Designing an antibody against the Trp operon repressor

The starting design is an antibody Fv whose heavy and light chains sit against a largely helical patch of the Trp operon repressor from Gammaproteobacteria.

Target: MNTSSHFDQLITHLFSCQSEETLSVALQELLTPSEVTEISKRLQIFRLLEDGVPQREIAKQLGVGIATVTRGSRALKAKEGNE

Starting design: VH: EVQLQQSGAELVKPGASVKLSCTASGFSSNQQLSHWVKQRPEQGLEWIGRIHTRKGLTKYDPKFQGKATITADTSSNTAYLQLSSLTSEDTAVYYCARGYSLVYWGQGTTLTVSS VL: DIVLTQSQKFMSTSVGDRVSVTCKASQNIGDDLAWYQQKPGQSPKALIYSASYRYSGVPDRFTGSGSGTDFTLTISNVQSEDLAEYFCQQNFREPLTFGGGTKLEIK

The predicted pose of the binder on its target:
């Protein structure tokens, strides 16, 4: 069990949102515009990696440096599964 | 080279169950999404569901809830589709596919349910 | 469920022509649409992802366009081997759904 109370409180806060609209507001209140962009692009990197798109092509499509794609690839490999 | 190899054709009686398999090779550790798709003549393609193969987490189209069970065995890189209480409506070609965008497709398995 | 409508079930064309296959989504799906080719007796082959990006090995004569609700697969300089059924598919929300397909006949 994760015992970090601050992270658990964050998850509880987000889970209380009952619509996409409410969740969007909650995330935008918590995150800076650049953080929103970074997380959104990280999700797209994961999806393109899932499809086997070459990392250089991912960087080109998303307008990010190759290092950003490589960090995403390492993060995905380090995880124990996702939805 | 990535490949999805599906099990052979099946002829089964109504009321039975069947388990179809799909063995993957050449995929990277980043590629964990496995899908099953049903195709009947004149009725097109229907997404059954998917599994995250490492975690075993599934999602199904509600139309297939209770009909289909998707599992995976990571040691053999094999995904399975079990269909229960078979009827003539289950006669179809079943594909496995991989990717977020269903990029890679198996060759298909023909299931015939005949009394 | 998001319904994808391909209004033309059959289309006929000639080698060298340009043909467009359309797909309309029942709601805004951004660019989260893919196109597939299925030749007779074969499994589907992925052509386009994210509305407009070709997969590796897909000829340049296949182009995808559109966003939101209206999408088009254009085949320029049609070849005899393009005889197939073409499907759109959305990845915006589960359950994933497919268009009804458009069968392209080559004369």
């Amino acid at each position: 069990m994760n015992t970090s109370s601050h992270f658990d409180q964050l998850i509880t806060h987000l889970f209380s949102c009952q619509s996409e609209e409410t969740l969007s507001v909650a995330l935008q209140e918590l995150l800076t515009p650049s953080e929103v962009t970074e997380i959104s692009k990280r999700l797209q990197i994961f999806r393109l990696l899932e499809d086997g798109v070459p990392q250089r092509e991912i960087a080109k499509q998303l307008g990010v440096g190759i290092a950003t794609v490589t960090r995403g690839s390492r993060a995905l490999k380090a995880k124990e599964g996702n939805e | 080279e990535v490949q999805l190899q599906q099990s052979g054709a099946e002829l089964v009686k109504p009321g039975a169950s069947v388990k179809l398999s799909c063995t993957a090779s050449g995929f990277s550790s980043n590629q964990q999404l496995s899908h099953w798709v049903k195709q009947r003549p004149e009725q097109g393609l229907e997404w059954i569901g998917r599994i995250h193969t490492r975690k075993g987490l599934t999602k199904y189209d509600p139309k297939f809830q209770g009909k289909a069970t998707i599992t995976a065995d990571t040691s053999s890189n094999t995904a399975y589709l079990q269909l229960s209480s078979l009827t003539s409506e289950d006669t179809a070609v079943y594909y496995c596919a991989r990717g977020y965008s269903l990029v890679y497709w198996g060759q298909g398995t023909t299931l015939t349910v005949s009394s | 469920d998001i319904v994808l409508t391909q209004s033309q079930k059959f289309m006929s064309t000639s080698v060298g022509d340009r043909v467009s296959v359309t797909c309309k989504a029942s709601q805004n799906i951004g660019d989260d649409l893919a196109w597939y080719q299925q030749k007779p007796g074969q499994s589907p082959k992925a052509l386009i992802y994210s509305a407009s990006y070709r997969y590796s090995g897909v000829p340049d004569r296949f182009t995808g366009s559109g966003s939101g609700t209206d999408f088009t697969l254009t085949i320029s300089n049609v070849q005899s081997e393009d005889l197939a059924e073409y499907f759109c598919q959305q990845n915006f929300r589960e359950p994933l759904t497919f268009g009804g397909g458009t069968k392209l006949e080559i004369k």

All structures and binding effects here are computational predictions, with no experimental measurement behind them. Numbering runs sequentially along each chain, and antibody residues are marked heavy or light.

The heavy chain's CDR-H1 loop lies against target Glu50, Ser73, Leu76 and Lys77, while CDR-H3 meets Arg47, Glu50 and Asp51. The light chain covers target Leu48, Val53 and Gln61 and forms a salt bridge with Glu20. Each variant is made from the best design so far and compared with it.

Problem: What does tyrosine in place of heavy Arg54 do?

Solution: It is predicted to be harmless, with no real gain, and is not kept. This CDR-H2 arginine only grazes target Glu80. The ring lies more fully against it, apparently to little effect.

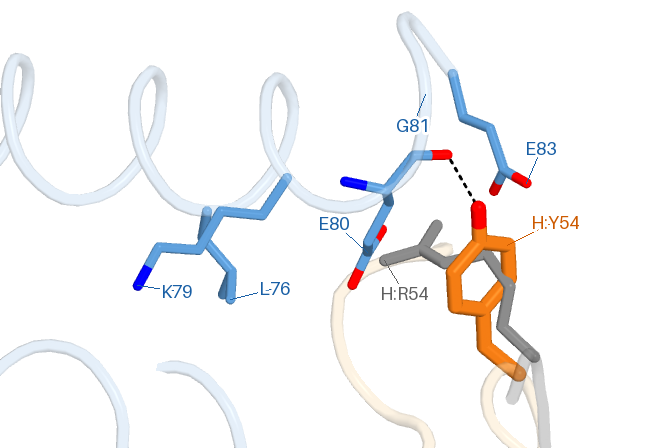
Tyrosine in place of heavy Arg54 near target Lys79 and Glu80, with the old side chain gray, the new one orange and target residues blue. Throughout, dashed lines are the polar contacts of just the one model drawn; some don't hold up in repeat predictions, and the text doesn't count them.

Problem: How does a variant fare with alanine in place of heavy Asn30, phenylalanine in place of heavy Tyr100, serine in place of light Asp32 and lysine in place of light Tyr49?

Solution: The predicted effect is neutral, so the starting design stays. Hydrogen bonds from heavy 30 to target Ser73 and from heavy 100 to Arg47 disappear, though the phenylalanine still rests on Arg47. Light Ser32 makes no lasting contact. Light Lys49 trades the tyrosine's contacts for a salt bridge to target Asp51, and light Tyr53 takes over bonding to Gln61, so gains may offset losses.

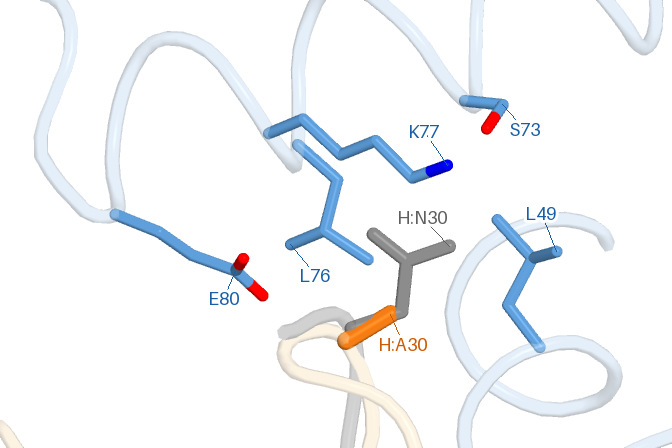
Alanine in place of heavy Asn30, with target Ser73, Leu76 and Lys77.

Problem: What follows from tyrosine in place of each of heavy Gln32, Arg54 and Val103?

Solution: The combination is predicted to be harmful and is dropped. Heavy Tyr32 and Tyr54 add contact with target Glu50 and the region around Glu80. However, heavy Tyr103 hardly reaches target Asp51, where valine sat snugly, and heavy Asn30 lets go of Ser73 and Lys77. The added bulk may shift the loops.

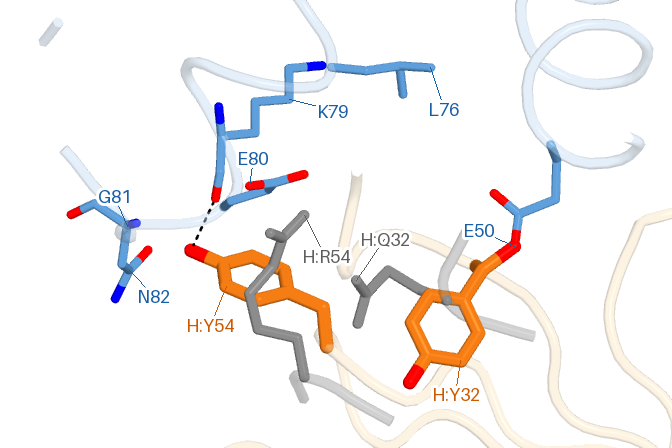
Tyrosines in place of heavy Arg54 and Gln32, with target Glu50, Lys79 and Glu80.

Problem: What about glutamine in place of heavy Tyr100, threonine in place of heavy Ser101 and aspartate in place of light Tyr49?

Solution: This variant is predicted to be very harmful and is discarded, with no reliable placement on the target. The original residues hold target Arg47, Asp51 and the Leu48, Val53 and Gln61 patch. Disturbing all these together may leave too little to anchor the antibody.

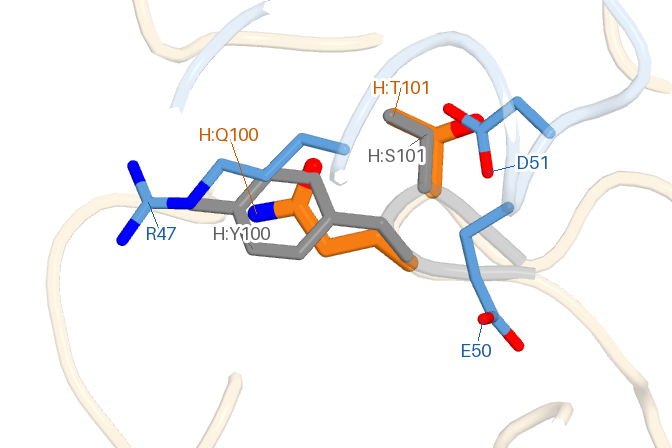
Glutamine in place of heavy Tyr100 and threonine in place of heavy Ser101, overlaid on the earlier pose near target Arg47 and Asp51.

Problem: What happens with asparagine in place of heavy Tyr104, alanine in place of light Tyr49 and histidine in place of light Tyr53?

Solution: The prediction is harmful, and the mutations are left behind. Heavy 104 loses its hydrogen bond to the backbone of target Asp51, and alanine at light 49, a framework position, leaves Leu48 and Val53 uncovered. Light His53 still meets target Gln61, but heavy Asn30 loses its contacts. The shorter side chains probably cannot reach.

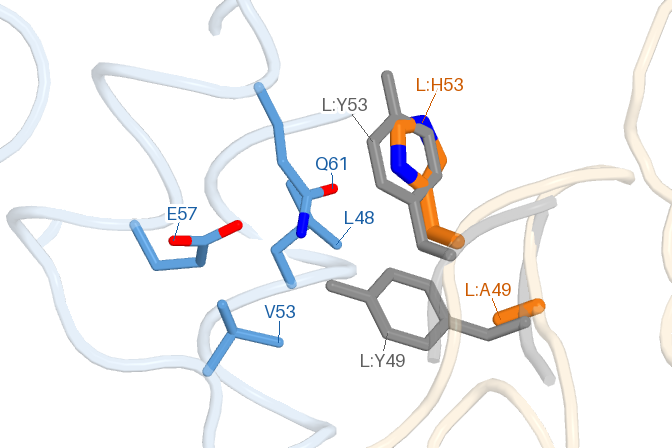
Alanine in place of light Tyr49 and histidine in place of light Tyr53, with target Leu48, Val53 and Gln61.

Problem: How do phenylalanine in place of heavy Leu33, histidine in place of light Tyr53 and leucine in place of light Arg93 perform?

Solution: Together they are predicted to be harmful and are not kept. Heavy 33 loses its backbone hydrogen bond to target Glu50, and uncharged leucine cannot replace the light CDR-L3 salt bridge to Glu20. Histidine retains the Gln61 contact. Target Arg47 gains a salt bridge from light Asp32 but loses its hydrogen bond with heavy Tyr100.

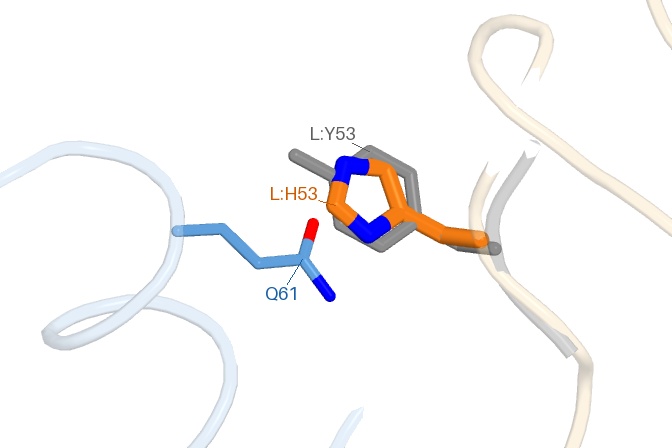
Histidine in place of light Tyr53, beside target Gln61.

Problem: What comes of tyrosine in place of heavy Ser101, glutamine in place of heavy Tyr104 and tryptophan in place of light Tyr49?

Solution: The set is predicted to be severely harmful and is dropped, as no dependable binding position emerges. Heavy Ser101 and Tyr104 both hydrogen-bond to target Asp51. Larger rings at heavy 101 and light 49 may crowd the interface, though no single cause is isolated.

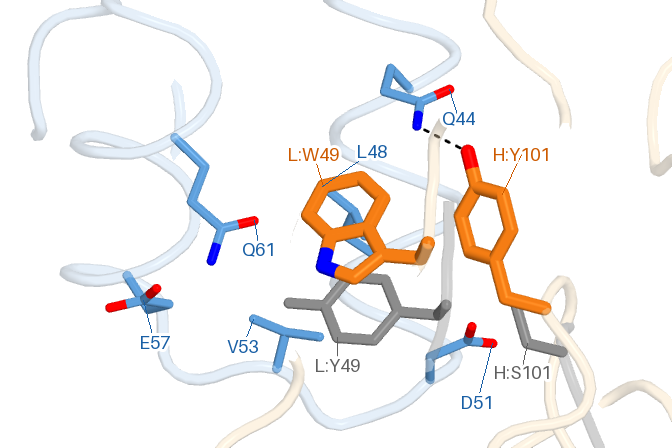
Tryptophan in place of light Tyr49 and tyrosine in place of heavy Ser101, with target Leu48, Asp51 and Gln61.

Problem: What does phenylalanine in place of light Tyr55 do?

Solution: It is predicted to be helpful, and this variant becomes the best design so far. Either ring in this CDR-L2 position only brushes target Asp51, while heavy Asn30 and Tyr100 lose some packing. The hydroxyl seems unnecessary, but the contacts do not explain the gain.

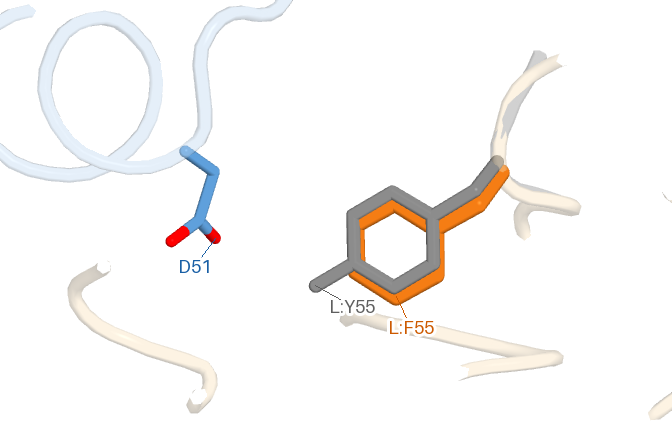
Phenylalanine in place of light Tyr55, beside target Asp51.

Problem: What is the effect of glutamate in place of heavy Tyr100?

Solution: This mutation alone is predicted to be very harmful, so tyrosine stays. The ring rests on target Arg47 and hydrogen-bonds to it, while the backbone bonds to Asp51. With glutamate, the complex cannot be placed reliably. A negative charge might seem to suit Arg47, but nearby Glu50 and Asp51 probably repel it.

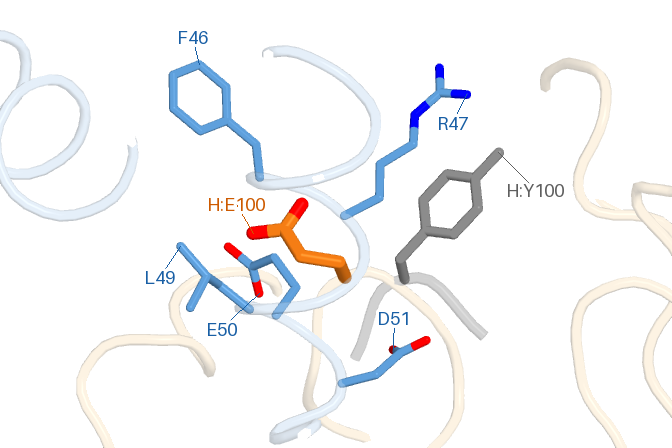
Glutamate in place of heavy Tyr100, overlaid on the earlier pose near target Arg47, Glu50 and Asp51.

Problem: How does the heavy chain fare with alanine in place of Asn30, arginine in place of Gln32 and alanine in place of Val103?

Solution: These mutations are predicted to be helpful, and all join the best design so far. Heavy Ala30 gives up the bond to target Ser73 but stays against Leu76, Arg32 keeps the backbone bond to target Glu50, and Ala103 still meets target Asp51. Positive charge may suit this acidic surface, although no new salt bridge appears and the credit cannot be divided.

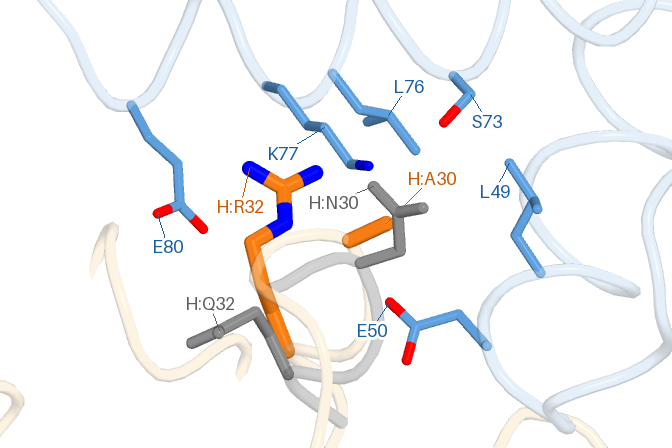
Alanine in place of heavy Asn30 and arginine in place of heavy Gln32, with target Glu50, Ser73 and Leu76.

Problem: What about phenylalanine in place of Ala30, asparagine in place of Arg32, valine in place of Ser34 and valine in place of Ala103, all heavy?

Solution: The variant is predicted to be harmful and is set aside. Heavy Phe30 spreads across target Leu49, Ser73, Leu76 and Lys77, and heavy Asn32 adds a hydrogen bond to Glu80. Heavy Val34 stays off the target and Val103 still meets Asp51. The extra contact may not repay losing the arginine's charge and the packing that light Phe55 now has against Asp51.

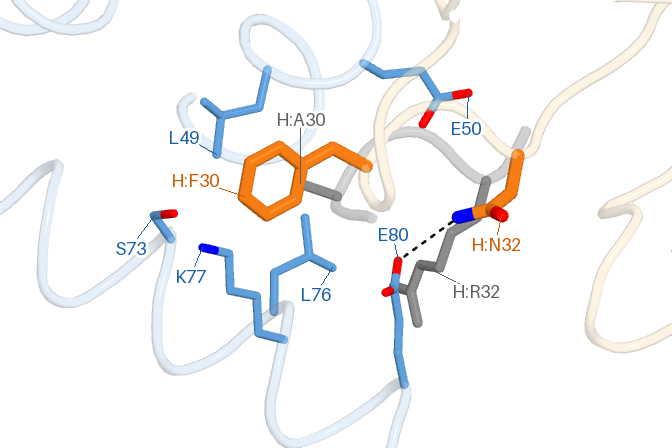
Phenylalanine in place of heavy Ala30 and asparagine in place of heavy Arg32, with target Glu50, Leu76 and Glu80.

Problem: What results from lysine in place of heavy Arg54, alanine in place of heavy Ser101, tryptophan in place of light Tyr49 and tyrosine in place of light Phe55?

Solution: The predicted effect is strongly harmful, with no trustworthy pose, and nothing is kept. Alanine lacks the serine hydroxyl that bonds to target Asp51, and tryptophan lacks the tyrosine hydroxyl suited to Gln61. Either loss could contribute, as could undoing the earlier gain at light 55.

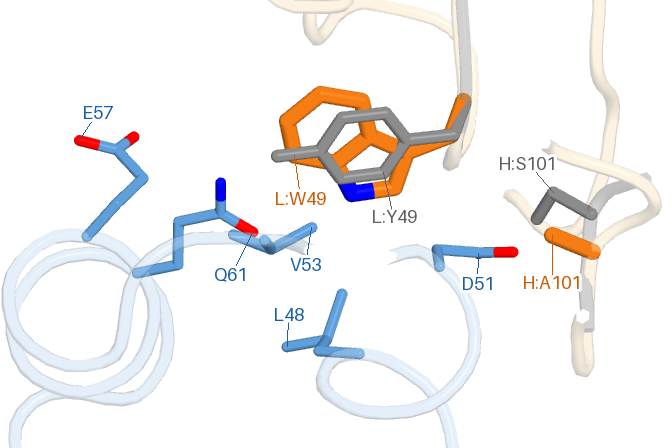
Tryptophan in place of light Tyr49 and alanine in place of heavy Ser101, overlaid on the earlier pose near target Asp51 and Gln61.

Problem: What happens with threonine in place of heavy Arg32, glycine in place of heavy Ser101, leucine in place of heavy Tyr104 and tryptophan in place of light Phe55?

Solution: This is predicted to be very harmful and is discarded, the antibody's position becoming uncertain. Heavy Ser101, heavy Tyr104 and light Phe55 all surround target Asp51, so the mutations probably dismantle its pocket, while also removing a positive charge near Glu50.

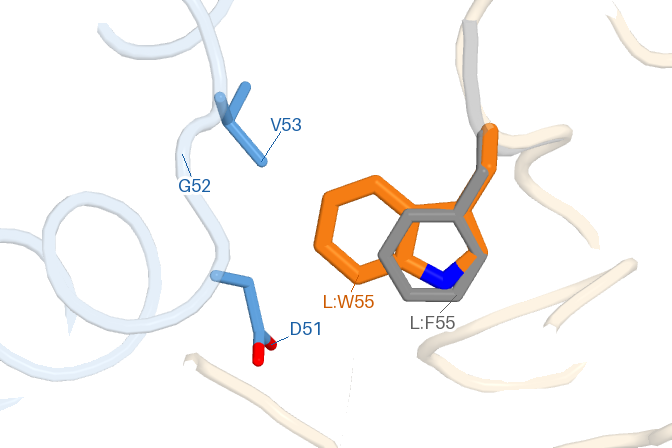
Tryptophan in place of light Phe55, overlaid on the earlier pose near target Asp51, Gly52 and Val53.

Problem: How does the heavy chain respond to proline in place of Arg54, tyrosine in place of Gly99, lysine in place of Tyr100 and leucine in place of Ser101?

Solution: Predicted to be severely harmful, the variant finds no convincing placement and is dropped. Heavy Gly99 lies close to target Glu50 and Asp51, perhaps leaving no room for a ring. The aromatic surface against Arg47 and the hydroxyl facing Asp51 are also removed, and proline may distort CDR-H2.

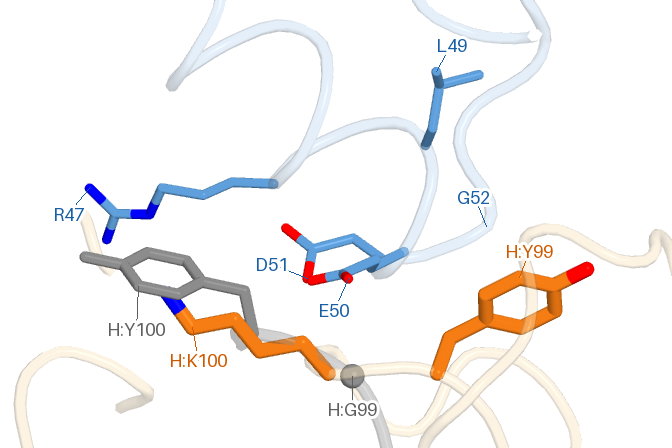
Lysine in place of heavy Tyr100 and tyrosine in place of heavy Gly99, overlaid on the earlier pose near target Arg47, Glu50 and Asp51.

Problem: What follows from serine in place of heavy Arg54, isoleucine in place of heavy Leu102 and valine in place of light Tyr53?

Solution: The combination is predicted to be very harmful and is not kept. Heavy Arg54, by now resting on target Lys79 and Glu80, and light Tyr53, resting on Gln61, give way to side chains that scarcely reach. Heavy 102 remains marginal, and packing on target Glu50 and Asp51 thins. Shortening both flanks may loosen the centre.

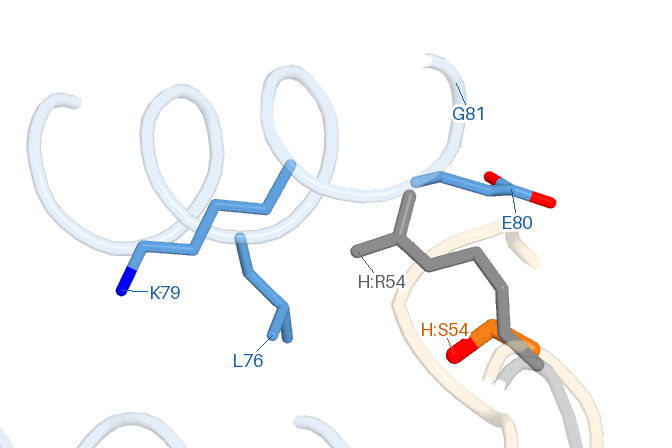
Serine in place of heavy Arg54, with target Lys79 and Glu80.

Problem: What about tyrosine in place of heavy Leu33, with asparagine in place of light Asp31, threonine in place of light Asn91 and arginine in place of light Leu96?

Solution: The set is predicted to be helpful and becomes the best design so far. None of the light mutations makes lasting contact, and heavy Tyr33 loses leucine's hold on target Glu50. Instead, heavy Arg32 forms a salt bridge with Glu50. Heavy Ala30 moves from target Leu76 to Leu49, and heavy Tyr104 loses its hydrogen bond to Asp51. The benefit may be indirect, through loop adjustment or added positive charge.

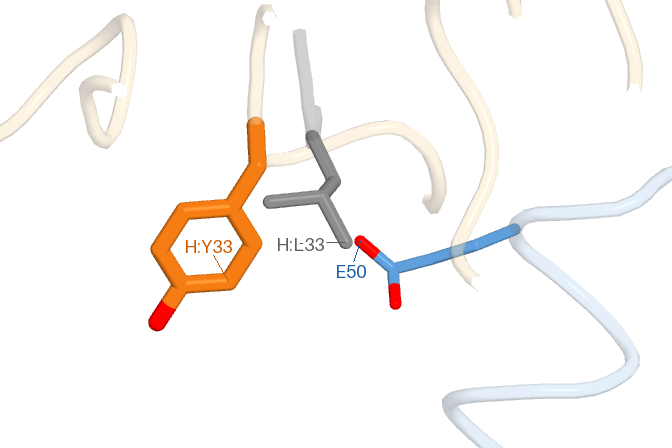
Tyrosine in place of heavy Leu33, beside target Glu50.

Problem: How do asparagine in place of heavy Tyr100, leucine in place of light Tyr53 and histidine in place of light Phe55 perform?

Solution: They are predicted to be harmful and are left out. Heavy Asn100 still touches target Arg47 and keeps the backbone bond to Asp51, but no longer hydrogen-bonds to Arg47. Light Leu53 maintains the Gln61 contact, while light His55 draws back from Asp51. The smaller side chains probably fill the interface less well.

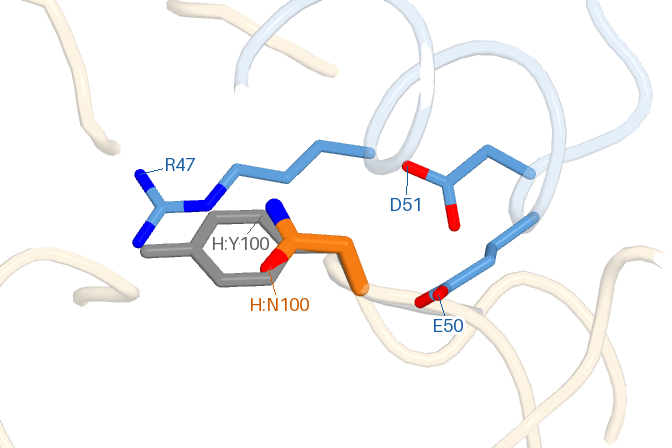
Asparagine in place of heavy Tyr100, with target Arg47, Glu50 and Asp51.

Problem: What comes of phenylalanine in place of Ser29, leucine in place of Arg32 and histidine in place of Tyr33, all heavy?

Solution: The trade is predicted to be harmless but no improvement, so it is not adopted. Heavy Phe29 covers target Leu49, Ser73, Leu76 and Lys77, and heavy His33 hydrogen-bonds to Glu50. These gains seem to balance the loss of the heavy Arg32 salt bridge and of heavy Gln31's hold on Glu50.

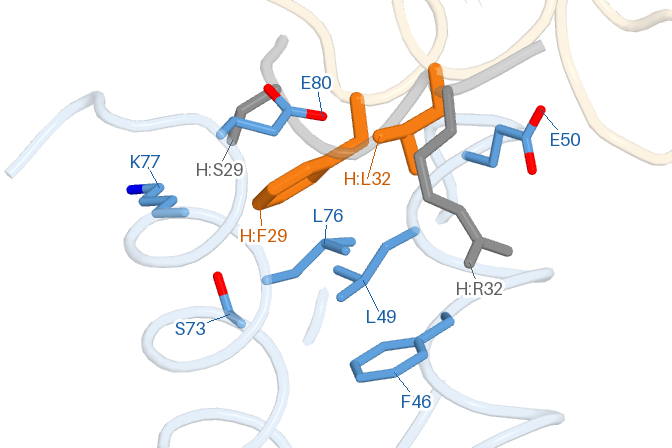
Phenylalanine in place of heavy Ser29 and leucine in place of heavy Arg32, with target Leu49, Glu50 and Leu76.

The best design overall carries heavy Ala30, Arg32, Tyr33 and Ala103 with light Asn31, Phe55, Thr91 and Arg96. It is predicted to be far better than the start, with a confidently modelled interface.

Final design: VH: EVQLQQSGAELVKPGASVKLSCTASGFSSAQRYSHWVKQRPEQGLEWIGRIHTRKGLTKYDPKFQGKATITADTSSNTAYLQLSSLTSEDTAVYYCARGYSLAYWGQGTTLTVSS VL: DIVLTQSQKFMSTSVGDRVSVTCKASQNIGNDLAWYQQKPGQSPKALIYSASYRFSGVPDRFTGSGSGTDFTLTISNVQSEDLAEYFCQQTFREPRTFGGGTKLEIK

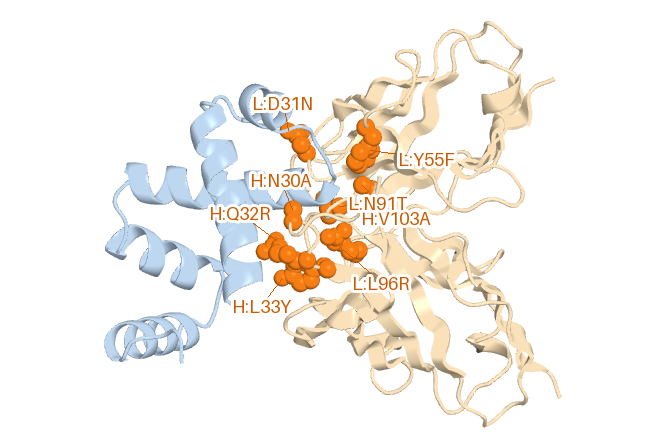
The whole final complex, with the target pale blue, the binder pale orange and side chains that differ from the start as orange spheres.

The predictions favor a binder built around target Arg47, Glu50 and Asp51. Heavy 100 suits an aromatic ring against Arg47, and heavy 101 a serine that hydrogen-bonds to Asp51. Every variant replacing that serine loses its pose, though each has other mutations too. Heavy Ala103, heavy Tyr104 and light Phe55 complete the surroundings of Asp51. Glu50 is served by heavy Gln31 and Arg32, the arginine also lying against target Phe46 and Leu76.

On the flanks, the predictions favor tyrosines at light 49 and 53 for the target's Leu48, Val53 and Gln61 patch, a long side chain at heavy 54 for Glu80, and arginine at light 93 for Glu20. They weigh against negative charge at heavy 100, added bulk in CDR-H3 and shortening several flanking side chains together. Extra contact near target Leu76 is not, by itself, a sign of better predicted binding.